# A helical minibinder against a GNAT acetyltransferase

A tyrosine sits in an acidic loop of our target, a GNAT family acetyltransferase from Priestia. Beside it lie strands bearing both kinds of charge, and beyond them a helix with exposed nonpolar side chains. Our 78-residue minibinder lays two helices across this surface. The structures are models, and every effect on binding is a prediction drawn from them, never a measurement.

Target: MRVYLSPLQKKDASKVFAYWSDEEVTRYMNIEPFTTLYQAESMIALLQSLTKEGKATRYAIRLKTSDEIIGTCGLNRIDYVKKQAEIGYDLGKPFWKKGLMTEALCLLLEKAFEEFHIQEIEAKVDPNNKDSITLLKKFSFQLEEAYESDDCTCLYTVNKEKVSAILSGRSKGKK

Starting binder: NNSEEQLAFYLKLAGTMLRRLMKHQARLMKALADDKSTEKEKKRALKEYERAREDLEQVLEFMEKEIEKMKEEEKEKQ

The two are predicted to dock like this:
Amino acid sequence: MRVYLSPLQKKDASKVFAYWSDEEVTRYMNIEPFTTLYQAESMIALLQSLTKEGKATRYAIRLKTSDEIIGTCGLNRIDYVKKQAEIGYDLGKPFWKKGLMTEALCLLLEKAFEEFHIQEIEAKVDPNNKDSITLLKKFSFQLEEAYESDDCTCLYTVNKEKVSAILSGRSKGKK
Amino acid sequence: NNSEEQLAFYLKLAGTMLRRLMKHQARLMKALADDKSTEKEKKRALKEYERAREDLEQVLEFMEKEIEKMKEEEKEKQ
Repeated sequence: MRVYLSPLQKKDASKVFAYWSDEEVTRYMNIEPFTTLYQAESMIALLQSLTKEGKATRYAIRLKTSDEIIGTCGLNRIDYVKKQAEIGYDLGKPFWKKGLMTEALCLLLEKAFEEFHIQEIEAKVDPNNKDSITLLKKFSFQLEEAYESDDCTCLYTVNKEKVSAILSGRSKGKK
Repeated sequence: NNSEEQLAFYLKLAGTMLRRLMKHQARLMKALADDKSTEKEKKRALKEYERAREDLEQVLEFMEKEIEKMKEEEKEKQ
């Protein structure tokens, strides 16, 4: 495991800005590319407020070797009654195609199941985002065909039981 | 100044959330009006509308807190 998750903090704003100012990184996100550092600081403040209220959470993805933030991932929405959460994730462009997001998702899904007691995970993804779809399928996410289309967003879901064997095979010992 | 730039960003984000809400509202209206829509499709359209509404509300609530902070900071400079 080359990565770990830690709370996203205001000190991360410079790197978040560097990644989220790149149109290729934000292409499939619901934000426009950032043009100022203050936009990154402002978004982190919002995310921290939502985390404090228990409505969402967003983690920094960090390399174990350098503690460098390389992306973010988290629960965009948490339904404590239905035990359902929507995940979101992004990675800085230099870190693409290296299996790093696969490792980060293992950690995120473990947190969702163990810390937040989630039983079902949702992900919304643009159907043209082939890399994200390939990643979700590694964790046995399945397409919910009845909600696709004009806004270019597809809904993928997975329950805890279907993915648990995958997580056990990737995670060894306590973390 | 920093406060004005932060407010401008939150207004832009709220605008994005509002446009998404209007899009999902239109989808819900179509699903409810279309005799061929399944119950499953109607439930999902409603769910997405409700989620878009919640997203906007969260941004607006946070903006209200930030505006109050700006008012407090302005008083302290006087």

Each step makes replacements in the incumbent, the best design so far, and is judged against it.

## The target's helix and charged strands

We begin with Q6R/K47N. Binder Gln6 grazes target Ser42, while Lys47 forms a salt bridge with target Glu122. Versus the incumbent, the pair is predicted to bind worse and is dropped. Arg6 still only grazes the serine, and Asn47 finds no steady partner, so the missing bridge is the likelier cause.

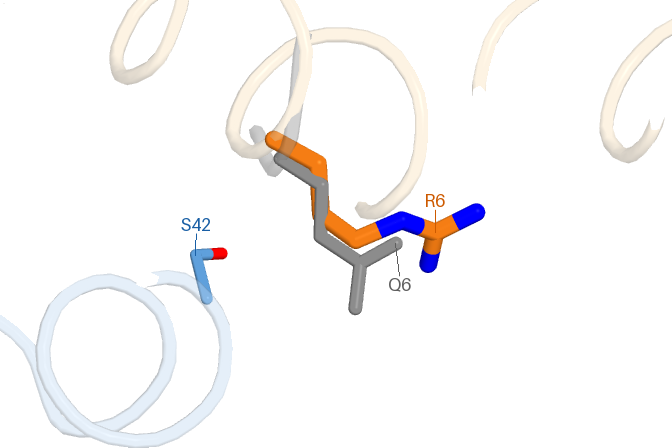
Q6R beside target Ser42, with the old side chain gray, the new one orange and target residues blue. Only one of the repeated predictions is pictured each time, with dashes for its possible hydrogen bonds; a bond that most other predictions lack is treated as absent in the text.

In L13E/D55V, binder Leu13 starts against target Met43, and Asp55 pairs with target Arg77. As a result of these replacements, much predicted affinity is lost, and the starting design stays. The model cannot place this binder reliably. Putting charge against methionine and removing arginine's partner could each be costly.

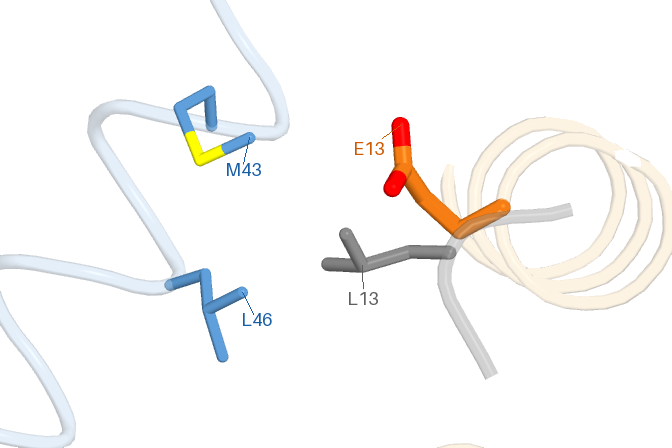
L13E near target Met43 and Leu46.

Next comes E48A/F62L. Binder Glu48 bridges to target Lys124 and rests on the loop tyrosine, Tyr147; Phe62 covers target Ala45, Leu46 and Ser49. Bearing these replacements, the binder is expected to bind far less strongly, and both are discarded. Again no trustworthy pose emerges. Alanine cannot pair with lysine and leucine offers less surface than phenylalanine, but we cannot apportion the loss.

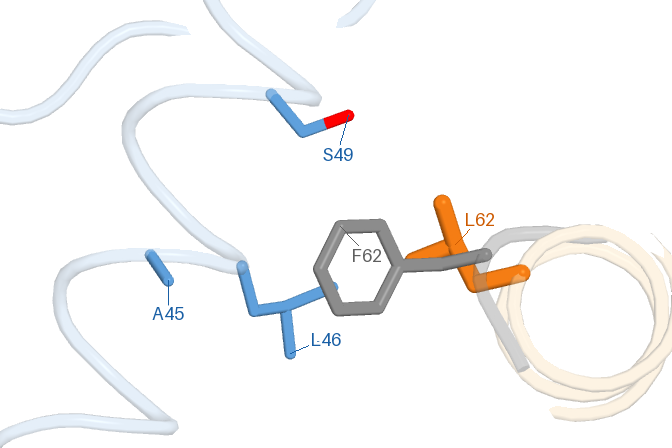
F62L near target Ala45, Leu46 and Ser49.

## Around the loop tyrosine

Consider Y10F/R44F/E54D. Binder Tyr10 packs against target Ser42 and hydrogen-bonds to its backbone, Arg44 lies on target Tyr147, and Glu54 pairs with target Arg77. Versus the incumbent, this variant is predicted to bind about equally well and is not kept. Phe10 touches target Ser42 and Leu46, Phe44 spreads over Glu145, Tyr147 and Leu155, and the shorter Asp54 hardly reaches Arg77. Added packing may offset the lost polar bonds.

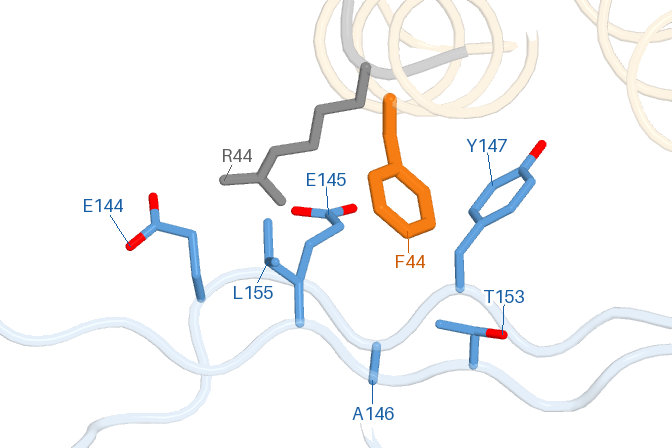
R44F near target Glu145, Tyr147 and Leu155.

L13R/R44K/E48D alters the binder residues touching target Met43, Tyr147 and Lys124. As a result, computed affinity falls steeply, and the incumbent stands. There is no dependable pose to inspect. Both charges tried at binder position 13 accompany large losses, suggesting a need for a nonpolar residue, though neither is tested alone.

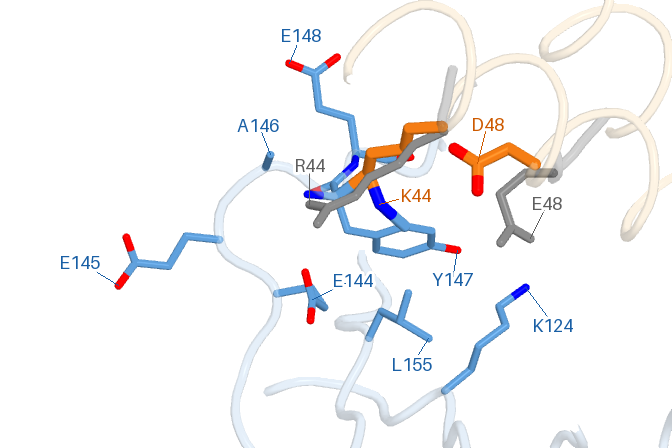
R44K/E48D near target Lys124 and Tyr147.

R44L/E48D again changes binder Arg44 and Glu48, both against target Tyr147, the latter also paired with Lys124. Bearing these replacements, the binder is predicted to bind more strongly and becomes the incumbent. Leu44 packs against target Ala146 and Tyr147, while Asp48 keeps the bridge and adds a hydrogen bond to the tyrosine. Nearby, binder Lys40 gains a bridge to target Glu144, although binder Glu54 loses Arg77. A compact nonpolar residue beside a shorter acid may seat the loop better. Evidently E48D need not cause the previous step's loss.

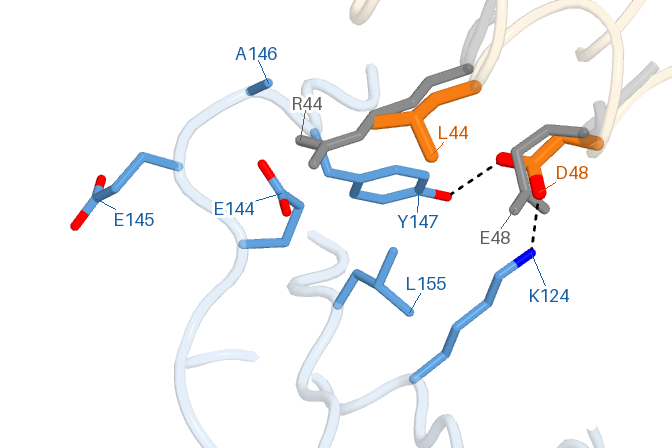
R44L/E48D near target Lys124, Ala146 and Tyr147.

## From the target's helix to its loops

Now take Y10E/K47I/F62T. Binder Tyr10 contacts target Ser42, Lys47 bonds to Gln84 and Glu122, and Phe62 covers Ala45, Leu46 and Ser49. Versus the incumbent, this trio is predicted to bind far worse and is set aside. Glu10 just brushes target Leu46, Thr62 retains only that leucine, and Ile47 has no lasting contact. Losing two aromatic surfaces and a salt bridge together plausibly explains the size of the drop.

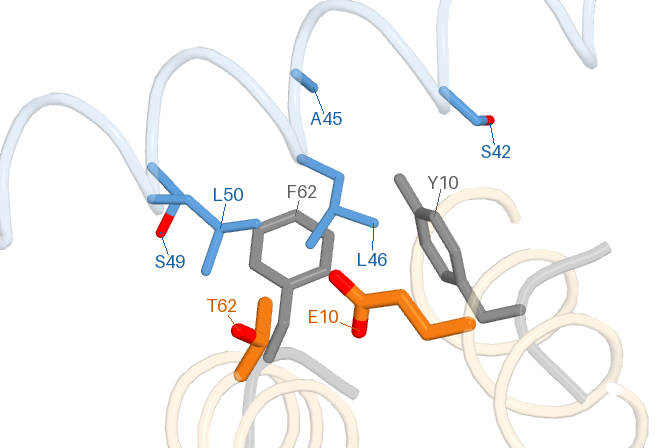
F62T/Y10E near target Ser42, Ala45, Leu46 and Ser49.

In R20E/H24K, binder Arg20 starts against target Asn30, and His24 has no steady partner. As a result of the pair, predicted affinity is neither gained nor lost, so the incumbent remains. Glu20 sits near the like-charged target Asp151, and Lys24 skims Tyr147 and Ser149. Binder Arg27 gains a bridge to target Glu148 as binder Lys23 loses one to Asp151, perhaps an even trade.

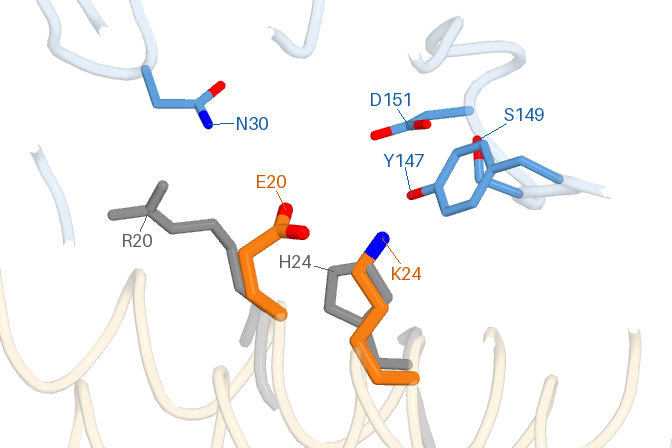
R20E/H24K near target Asn30, Tyr147, Ser149 and Asp151.

R51N/F62M touches two regions. Binder Arg51 bonds to target Gln84, Glu86 and Glu122, despite nearby positive Arg77 and Lys124; Phe62 lies on the target's helix. Bearing these replacements, the binder is expected to bind less strongly and is passed over. Asn51 hydrogen-bonds to target Arg77 but cannot form the salt bridges. Met62 keeps target Ala45 and Leu46 without Ser49, and binder Glu61 and Lys65 lose their bridges to target Lys55 and Glu53. The thinner charge network may explain the decline.

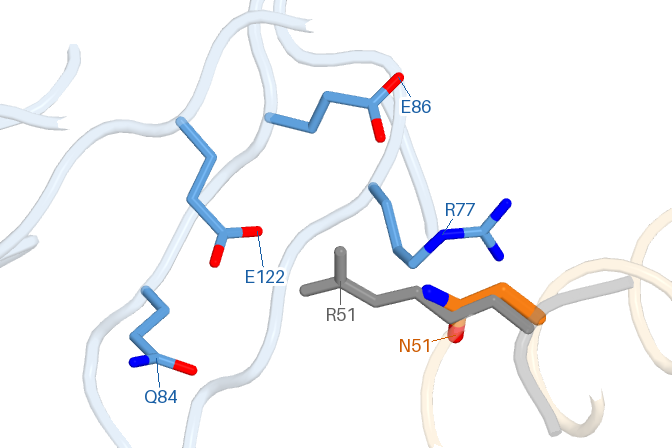
R51N near target Arg77, Gln84, Glu86 and Glu122.

## The acidic loop and the edges

For T16K/R27H, binder Thr16 has no steady contact, while Arg27 touches target Ser149 and bonds to the Glu148 backbone. Versus the incumbent, the variant is predicted to bind equally well and is not adopted. Lys16 bonds to the backbone of target Asn30, and His27 preserves the Glu148 bond while touching Asp150. Lost bridges from binder Lys23 and Arg51 to target Asp151 and Glu86 may cancel any benefit.

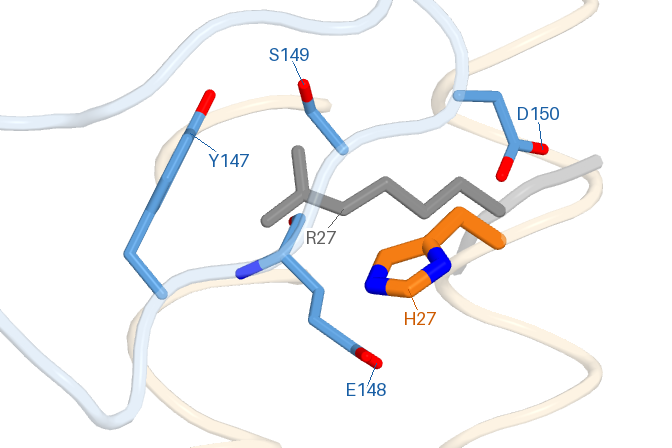
R27H near target Glu148, Ser149 and Asp150.

With E5D/K23Y/K40R, we change binder Glu5 on target Tyr38, Lys23 paired with Asp151, and Lys40, which pairs with Glu144 and touches Ala146. As a result, computed affinity hardly moves, and the incumbent holds. Asp5 and Arg40 reproduce the old contacts, while Tyr23 packs against target Asp151 and bonds to the Asp150 backbone. These look like equivalent exchanges.

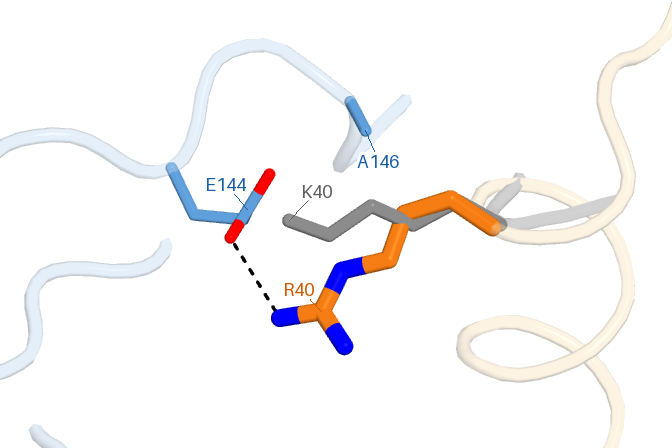
K40R near target Glu144 and Ala146.

E5K/E41L removes two binder acids: Glu5 on target Tyr38, and Glu41, which touches Ala146 near the negative Glu148. Bearing this pair, the binder is predicted to bind less strongly, and we keep neither. Lys5 still touches target Tyr38, and Leu41 shifts onto Glu148. Elsewhere, binder Arg51 loses target Glu86, and binder Glu61 approaches target Glu53. The local contacts offer no clear explanation.

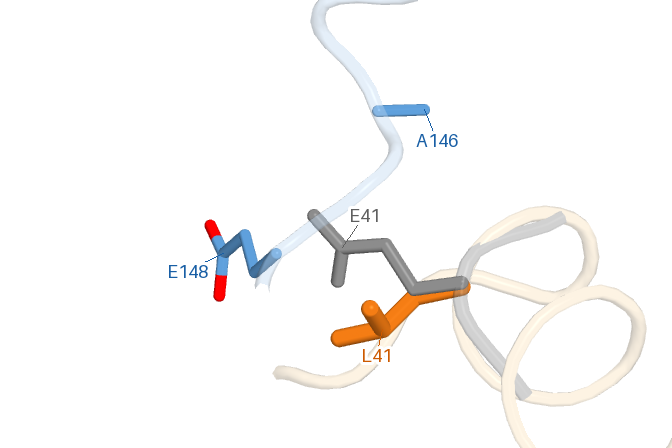
E41L near target Ala146 and Glu148.

In H24K/R27H/Q58N, binder His24 starts without a steady partner, Arg27 contacts target Glu148 and Ser149, and Gln58 rests on target Leu50 and Lys55. Versus the incumbent, this variant is predicted to bind better and takes its place. Lys24 bridges to target Asp150 and Asp151, as binder Lys23 releases the latter. His27 keeps the backbone bond, and Asn58 adds a hydrogen bond to target Lys55. H24K and R27H each appeared in a neutral step, so the gain may depend on their combination, on Q58N, or on both.

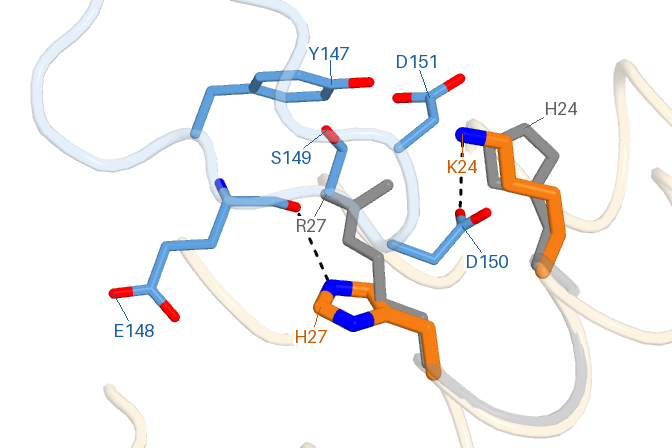
R27H/H24K near target Glu148, Ser149, Asp150 and Asp151.

## Across both binder helices

Take Y10R/K23S/D48E. Binder Tyr10 holds target Ser42, Lys23 grazes Asp150, and Asp48 bonds to Lys124 and Tyr147. As a result of these replacements, predicted affinity is lost, and they are dropped. Ser23 gains a hydrogen bond to target Asp150, but Arg10 has no stable contact, and Glu48 keeps the bridge without the bond to Tyr147. Either loss could be responsible.

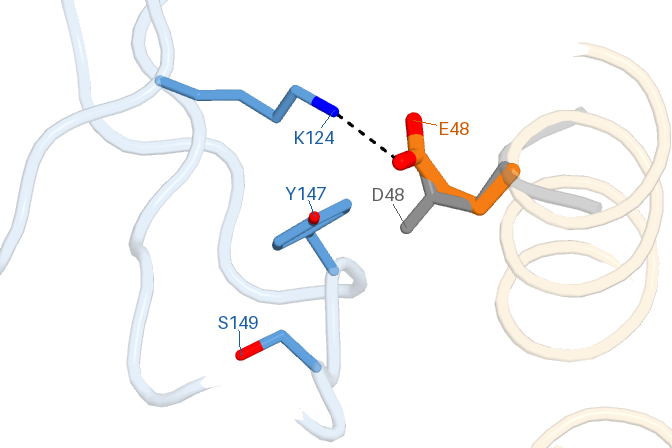
D48E near target Lys124 and Tyr147.

In K43A/F62M/I67A, binder Lys43 and Ile67 make no steady target contact, whereas Phe62 covers target Ala45, Leu46 and Ser49. Bearing these replacements, the binder is expected to bind with about unchanged strength, and the incumbent stays. Neither alanine engages the target, and Met62 retains Ala45 and Leu46. Methionine appears adequate here, making R51N the likelier source of the loss with R51N/F62M.

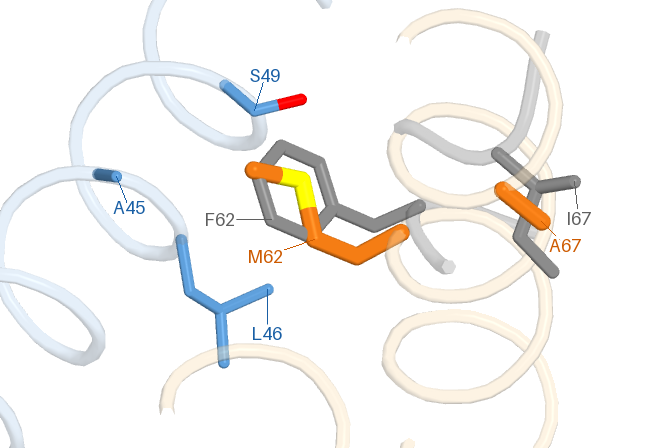
F62M/I67A, with target Ala45, Leu46 and Ser49.

## What the target wants

The best design carries H24K/R27H/R44L/E48D/Q58N. Its modelled interface is confident, and it is predicted to bind far better than the start.

Final binder: NNSEEQLAFYLKLAGTMLRRLMKKQAHLMKALADDKSTEKEKKLALKDYERAREDLENVLEFMEKEIEKMKEEEKEKQ

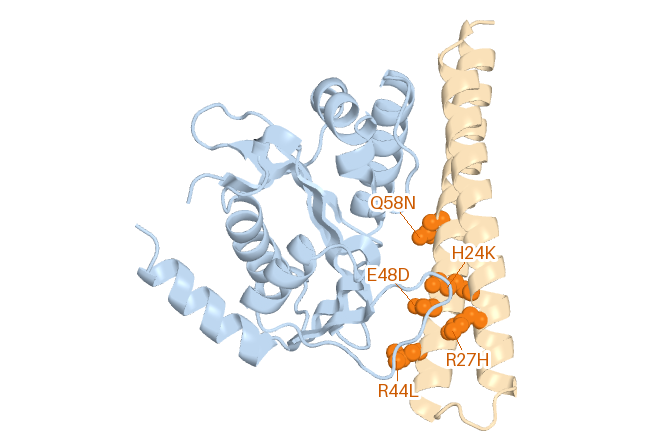
The final complex, with the target pale blue, the binder pale orange and the changed side chains as orange spheres.

Because replacements came in groups, preferences for single positions are inferences. Along the target's helix, the predictions favor nonpolar bulk from the binder: an aromatic at 10, leucine at 13, and phenylalanine or methionine at 62, alongside the untested Phe9.

Across the strands, they favor complementary charges: binder Lys47 and Arg51 facing target Glu122 and Glu86, and binder Asp55 facing target Arg77. At the loop, they favor binder Leu44 with Asp48 against target Tyr147 and Lys124, and a positive residue at 40 for target Glu144. Binder Lys24 and His27 along the acidic stretch are favored together with Asn58, which meets target Lys55.

The predictions argue against charge at binder positions 10 and 13, small residues at 62, and neutral residues at 47, 48, 51 or 55. An extra contact alone is no assurance of better predicted binding.